# Minibinder mutations against dephospho-CoA kinase

Target, dephospho-CoA kinase: MRLIAIVGMPGAGKTEASEFLVKKGFQFIRLGQLTLDEVKKRGLKPTEENERPIRESIRREHGMDAFATLNFPKIDKLIKKGDVVIDGLYSWEEYLAFKKKYPGITVVAIYASPKTRYERLGNRQWDKKKDPKMKNRSYTKEEAASRDRAQLENLHSGPPIAMADFTIVNECSLRDLQKTIEEILKMVG

Starting binder: SKEEKLKAEFEKGYKKLTPKQKEGFEFKVKHNKGFTPEFELELVAAIGQLPEEEIEAHMKRVKKLQ

The predicted pose of the binder on its target:
Amino acid sequence: MRLIAIVGMPGAGKTEASEFLVKKGFQFIRLGQLTLDEVKKRGLKPTEENERPIRESIRREHGMDAFATLNFPKIDKLIKKGDVVIDGLYSWEEYLAFKKKYPGITVVAIYASPKTRYERLGNRQWDKKKDPKMKNRSYTKEEAASRDRAQLENLHSGPPIAMADFTIVNECSLRDLQKTIEEILKMVG
Amino acid sequence: SKEEKLKAEFEKGYKKLTPKQKEGFEFKVKHNKGFTPEFELELVAAIGQLPEEEIEAHMKRVKKLQ
Repeated sequence: MRLIAIVGMPGAGKTEASEFLVKKGFQFIRLGQLTLDEVKKRGLKPTEENERPIRESIRREHGMDAFATLNFPKIDKLIKKGDVVIDGLYSWEEYLAFKKKYPGITVVAIYASPKTRYERLGNRQWDKKKDPKMKNRSYTKEEAASRDRAQLENLHSGPPIAMADFTIVNECSLRDLQKTIEEILKMVG
Repeated sequence: SKEEKLKAEFEKGYKKLTPKQKEGFEFKVKHNKGFTPEFELELVAAIGQLPEEEIEAHMKRVKKLQ
């Protein structure tokens, strides 16, 4: 049984990596589902405006590692059935909680340069529609950089990426990403 | 040039690292492939924020896997 957490900045390729693992038979868990479940329970729409106060309330009540510890019962159930891939590990406190609870957990960082990530994030929205009339069709380099800085400084996201057990530089093809993941799987069991 | 600026920023950050932090950085470079100068600059900054005992523990874990 393999327990893998995928970490990285937006646009680095985490979705592609986790989807590949699911295709290979890994079960999937998103730590932030706790927030979405509470939004739904309260009859609210799943928007950032509604989600953010709930995320903040959860961390205020249960600590900066809340999204790790509150998911442990669900993860314990899943690992009895087989391999598990975790999405949504952001903070150093969450990293430490996972390493303490599951000493065999493997943390895999997916890295891409800011230039590559911002190009990917911009192109995704533009490819959705041939001629979109979206409110916010621009995703400026400055806005992306500001959001990266806030994530690193406010959520302490740098240390989990730096201390990942494996780091994948995802600047090339999807096939290269998948091949590197397969090599990692051979090492972890 | 852009490459010269990146190298200068890297050298500046690297000099601030403790010997154990430098060991951790070199360990990461040695046990991974394809690191770019941009990632190495980010790695130096993140390692500089970490206690030496966490770096030591990390190296022991990775050696066990590889």

All structures and effects here are computed predictions, and none has been confirmed by experiment.

## The binder's loops and neighboring helices

The first candidate combines G34L and E54L. Loop residue G34 grazes the target's V169, while E54, in helix 4, rests against the target's W92. Predicted affinity falls, so the starting binder remains the parent. No reliable binding pose emerges. Losing glycine's flexibility could hurt, but either mutation may be responsible.

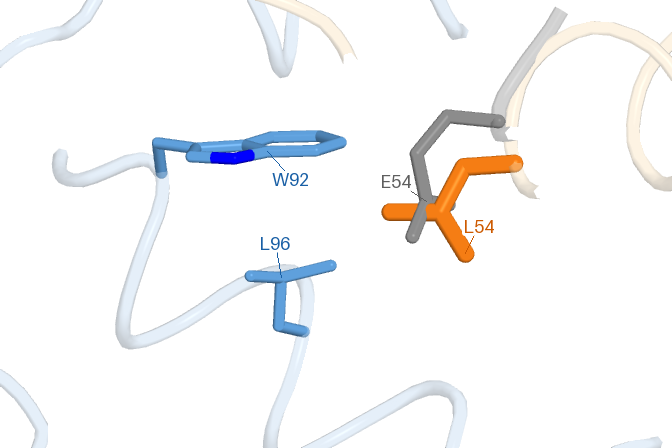
E54L near the target's W92 and L96, with the old side chain gray, the new one orange and target residues blue. In every panel, a dashed line is a polar contact in that particular model; the text goes by what most predictions agree on, which may be fewer bonds.

Next come N32Y and L50W, both in loops. N32 hydrogen-bonds to the backbone of the target's T167, and L50 sits against its W92, P159 and M163. Again, predicted affinity drops. The complex cannot be modelled with confidence, perhaps because these sites have little room for large rings.

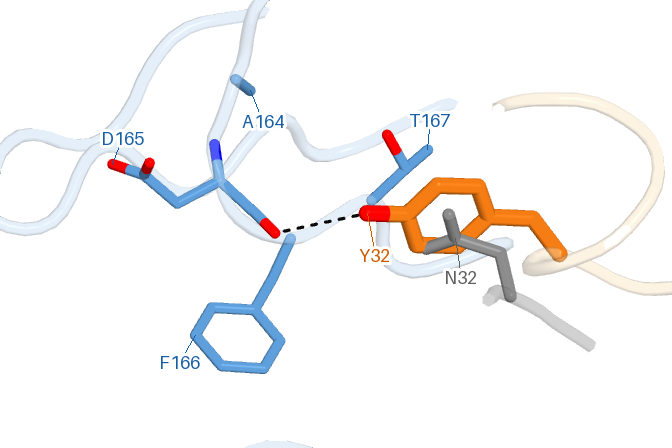
N32Y beside target residues A164, D165, F166 and T167.

I47L changes a helix 3 residue that only brushes the target's M163. Predicted affinity holds roughly steady, and the parent stays. Leucine makes the same faint contact, so moving the side chain's branch seems to matter little here.

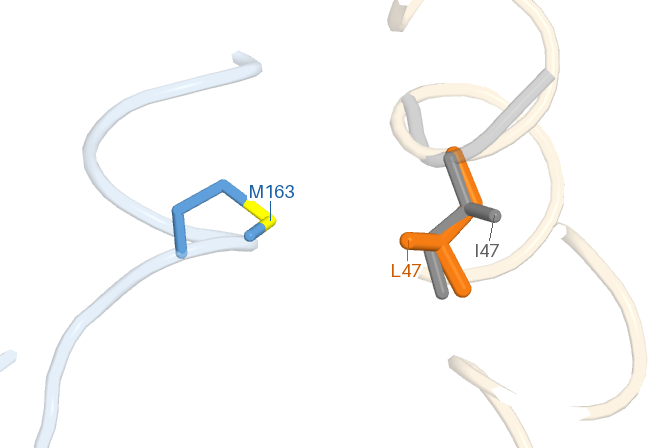
I47L next to the target's M163.

## Helix 3 and the target's P159 to M163 stretch

E42F arrives with E52D. In helix 3, E42 lies against the target's Y111 and hydrogen-bonds to it, while E52 has no lasting target contact. Predicted affinity rises, making this the parent. F42 now meets the target's L152, G158 and I161, and D52 stays off the interface. The binder's I55 gains contact with target M163, while N32 loses its hydrogen bond. A ring plausibly suits this nonpolar patch better than a carboxylate, although the two mutations are not tested separately.

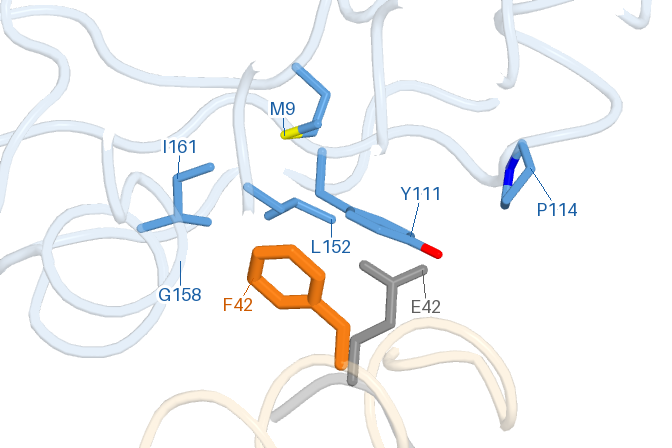
E42F among the target's M9, Y111, L152, G158 and I161.

The following candidate carries E38Y, I47P and R61H. E38 touches the target's P114, and I47 its M163. R61, in helix 4, hydrogen-bonds to target Y95, lies against the like-charged K99 and forms a salt bridge with D165. Predicted affinity falls steeply, with no dependable pose. Proline may disrupt helix 3, and histidine is probably a poor substitute in the salt bridge.

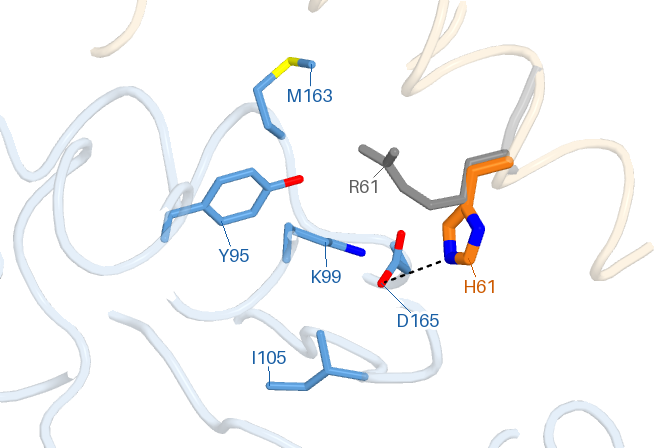
R61H with the target's Y95, K99 and D165.

I47L returns, now with L50V. In the parent, I47 contacts the target's M163, and L50 its W92, P159 and M163. This pair brings a large rise in predicted affinity and is carried forward. L47 reaches target A162, V50 keeps all of its predecessor's partners, and the binder's I55 loses contact with target M163. A smaller residue at 50 may let the surfaces settle together. However, I47L was neutral on a different parent, so it could still contribute here.

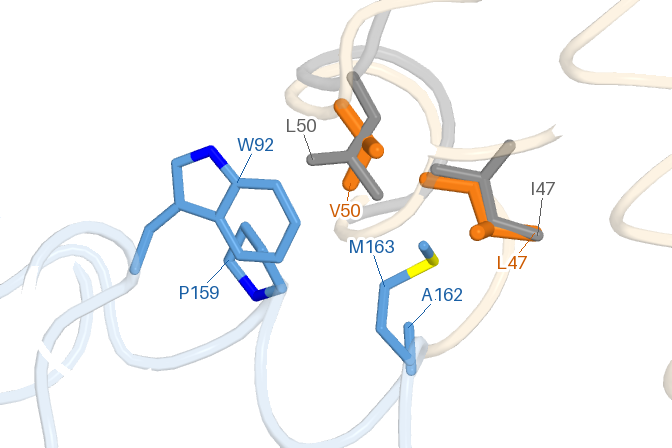
L50V and I47L facing the target's W92, P159, A162 and M163.

L43I alters a helix 3 residue resting on the target's A162. Up goes predicted affinity, and this becomes the parent. I43 itself hardly reaches A162, but the binder's F39 picks up target I161, and L47 picks up target M163. The benefit probably comes from how the neighbors fit.

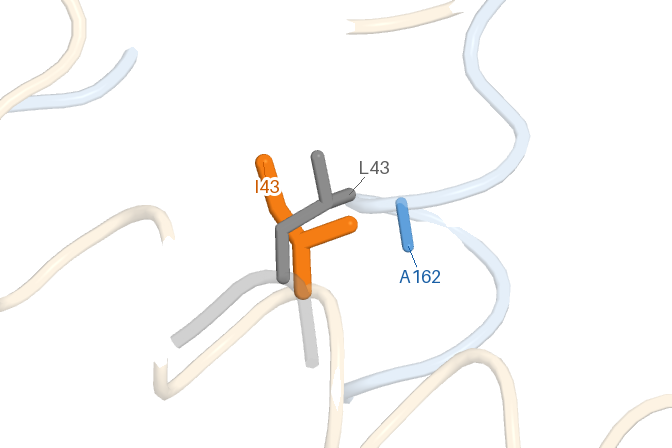
L43I beside the target's A162.

Next are F39H, A45R and A57K. F39, in helix 3, contacts the target's Y111, I161 and T167, while neither alanine has a stable target contact. Predicted affinity climbs, and all three mutations pass into the parent. H39 keeps only Y111, and R45 and K57 remain off the interface. The binder's E38 now contacts target P114, and R61 gains a hydrogen bond to the backbone of target G104. These contacts do not reveal which mutation helps.

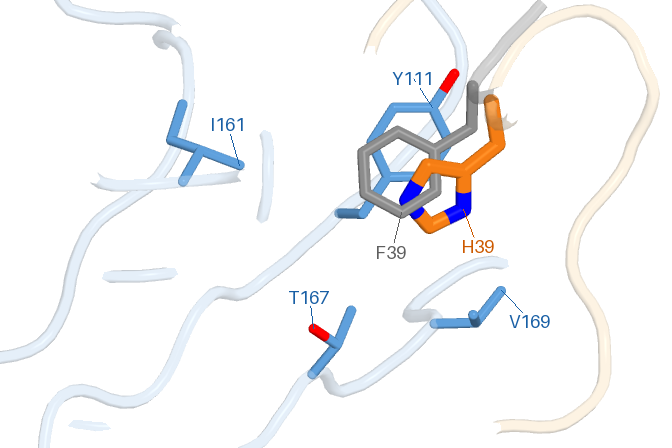
F39H near the target's Y111, I161, T167 and V169.

## Helix 4 and the flanking loops

F35M, V50F and L65Y are tried together. Loop residue F35 covers the target's T167 and V169, and V50 meets its W92, P159 and M163. L65, late in helix 4, lies along target D165 and F166. The result is a sharp fall in predicted affinity and an uncertain pose. As with tryptophan earlier, a ring at 50 may be too bulky, though the other mutations cloud that reading.

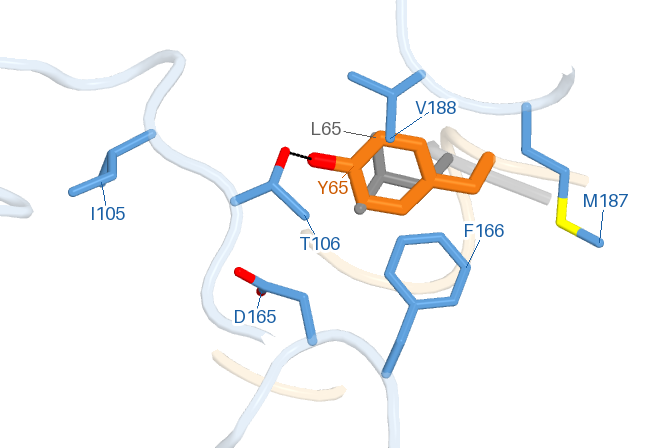
L65Y with the target's I105, D165, F166 and M187.

I55Y replaces a helix 4 residue that touches the target's M163 in this parent. Predicted affinity drops heavily. Y55 still touches M163, and the binder's I43 gains target A162. However, E38, L47 and H58 lose their contacts with target P114, M163 and A164, respectively. The larger side chain seems to unsettle the fit well beyond its own site.

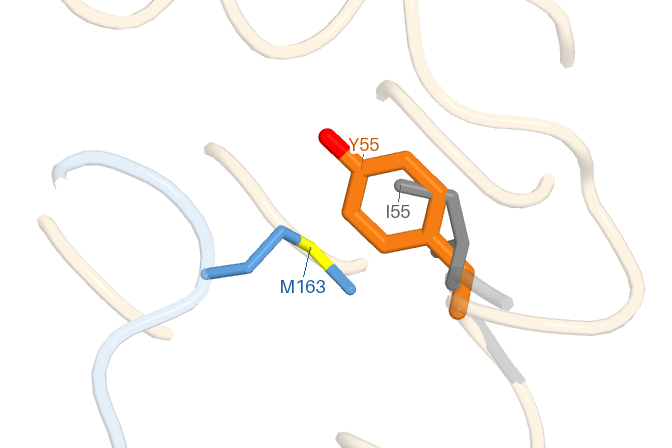
I55Y against the target's M163.

Another candidate groups L47P, L65Y and Q66G. L47 contacts the target's A162 and M163, L65 its D165 and F166, and the terminal Q66 skims its F166 and M187. Predicted affinity plunges, and no trustworthy pose is found. Proline lacks the backbone NH that a helix needs, making L47P a suspect. Still, L65Y also appeared in an earlier large drop.

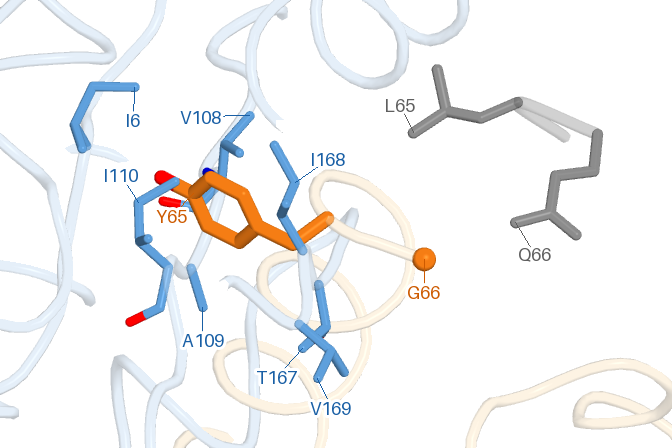
L65Y and Q66G overlaid on the parent's pose, with target residues including V108, T167 and V169.

## Helix 3 and the target's L152 and P114

F42P, A46Q and I55V come next. F42 now nestles among the target's M9, L152, G158 and I161. A46, a turn further along, sits against target G158 and P159, and I55 against M163. Here predicted affinity falls a long way. P42 retains only L152, and V55 scarcely reaches M163. Q46 adds hydrogen bonds to the backbone of target L152, S157 and G158, while several contacts shift elsewhere. The new bonds apparently cannot offset the lost nonpolar packing or a distorted helix.

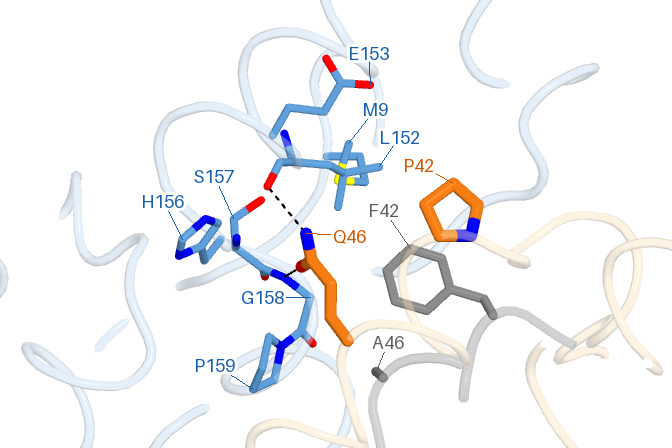
A46Q and F42P with the target's M9, L152, S157, G158 and P159.

E38M changes the helix 3 residue lying against the target's P114. Predicted affinity declines. Methionine makes only glancing contact with P114, so its extra hydrophobicity appears to buy no packing.

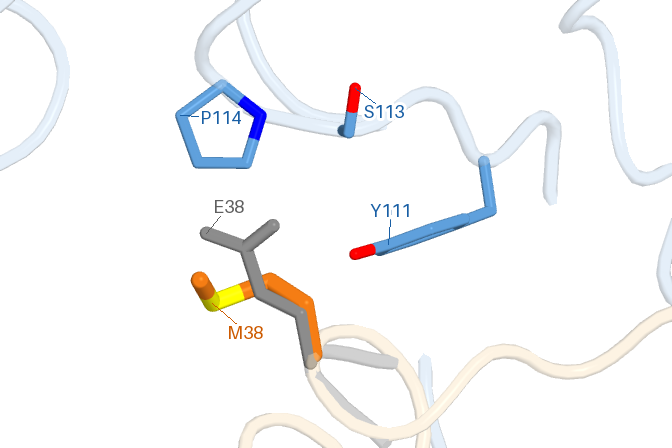
E38M near the target's Y111, S113 and P114.

F42Y is combined with P51A and I55L. F42 occupies the target's M9, L152, G158 and I161 patch, loop residue P51 touches its W92, and I55 its M163. A large fall in predicted affinity follows, without a credible pose. Tyrosine's hydroxyl may be unwelcome in that nonpolar patch, or the loop may need proline's rigidity.

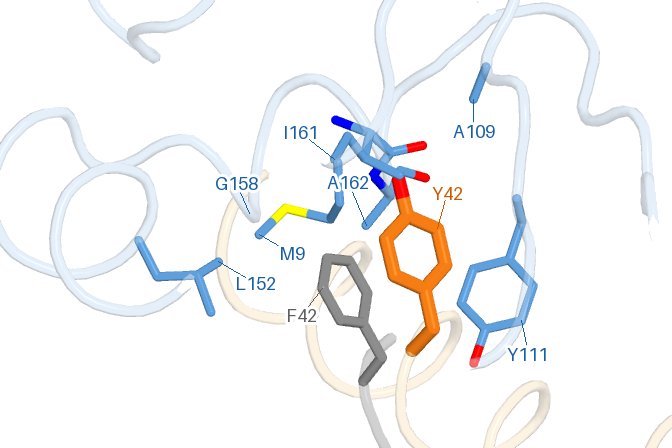
F42Y overlaid on the parent's pose, among the target's M9, L152, G158 and I161.

E38Q and L47V alter the residues touching, respectively, the target's P114 and its A162 and M163. Predicted affinity slips below the parent's. Q38 keeps its contact, whereas the shorter V47 only just reaches its partners. Lost reach is a plausible cause, but the charge at 38 may matter too, since every replacement tried there removes it.

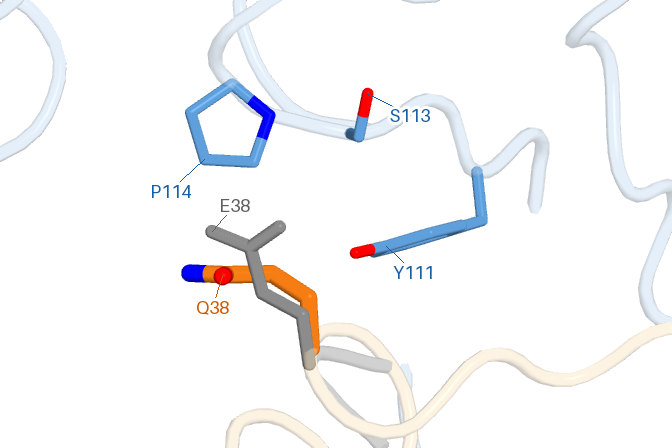
E38Q alongside the target's Y111, S113 and P114.

## The loop beside the target's V169

K33F changes a loop residue that lightly touches the target's V169. Predicted affinity goes down. F33 is just as peripheral, and the binder's I43 gains contact with target A162, so the contacts do not explain the loss.

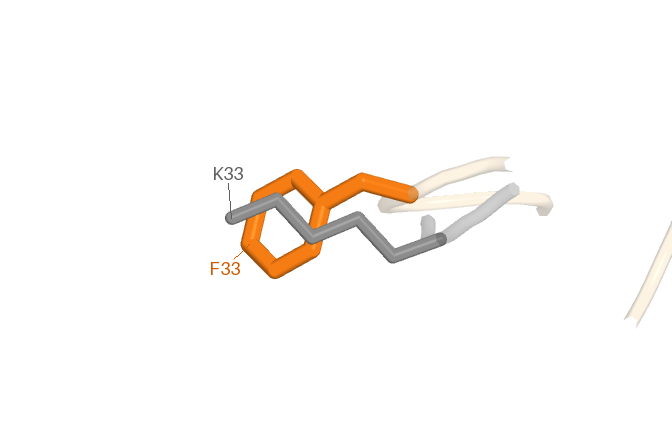
K33F, with no target residue close enough to be drawn.

## What the predictions favor

The best design is the parent established by F39H, A45R and A57K, which also carries E42F, L43I, I47L, L50V and E52D. Its interface is confidently modelled, and its predicted affinity is far above that of the starting binder.

Final binder: SKEEKLKAEFEKGYKKLTPKQKEGFEFKVKHNKGFTPEHELFIVRALGQVPDEEIEKHMKRVKKLQ

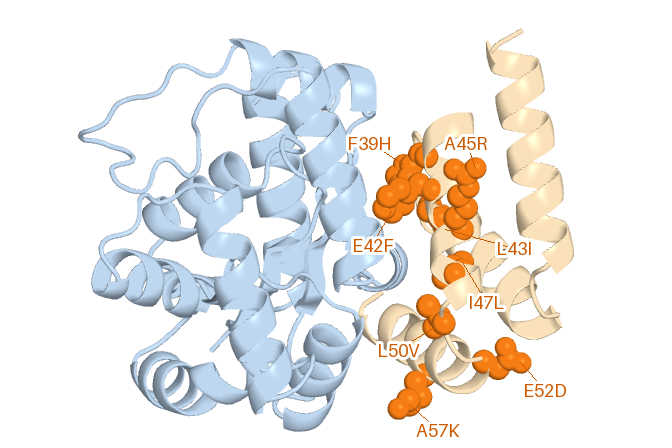
The final complex, with the target pale blue, the binder pale orange and side chains that differ from the start as orange spheres.

The predictions favor a closely fitted nonpolar center. That means phenylalanine at binder position 42 against the target's M9, L152, G158 and I161, and a compact valine at 50 against its W92, P159 and M163. Aliphatic I43, L47 and I55 line the target's A162 and M163.

Around this center, the favored design keeps F35 on target T167 and V169, H39 on Y111, E38 on P114, and L65 on D165 and F166. The binder's K28 and H58 hydrogen-bond to the target backbone, and R61 pairs with target D165. Most of these are retained contacts that were never tested alone.

The predictions argue against tyrosine at binder position 55, methionine at 38 and phenylalanine at 33. They also disfavor prolines within helix 3 and aromatic rings at 50 or 65, though that evidence comes only from combined mutations.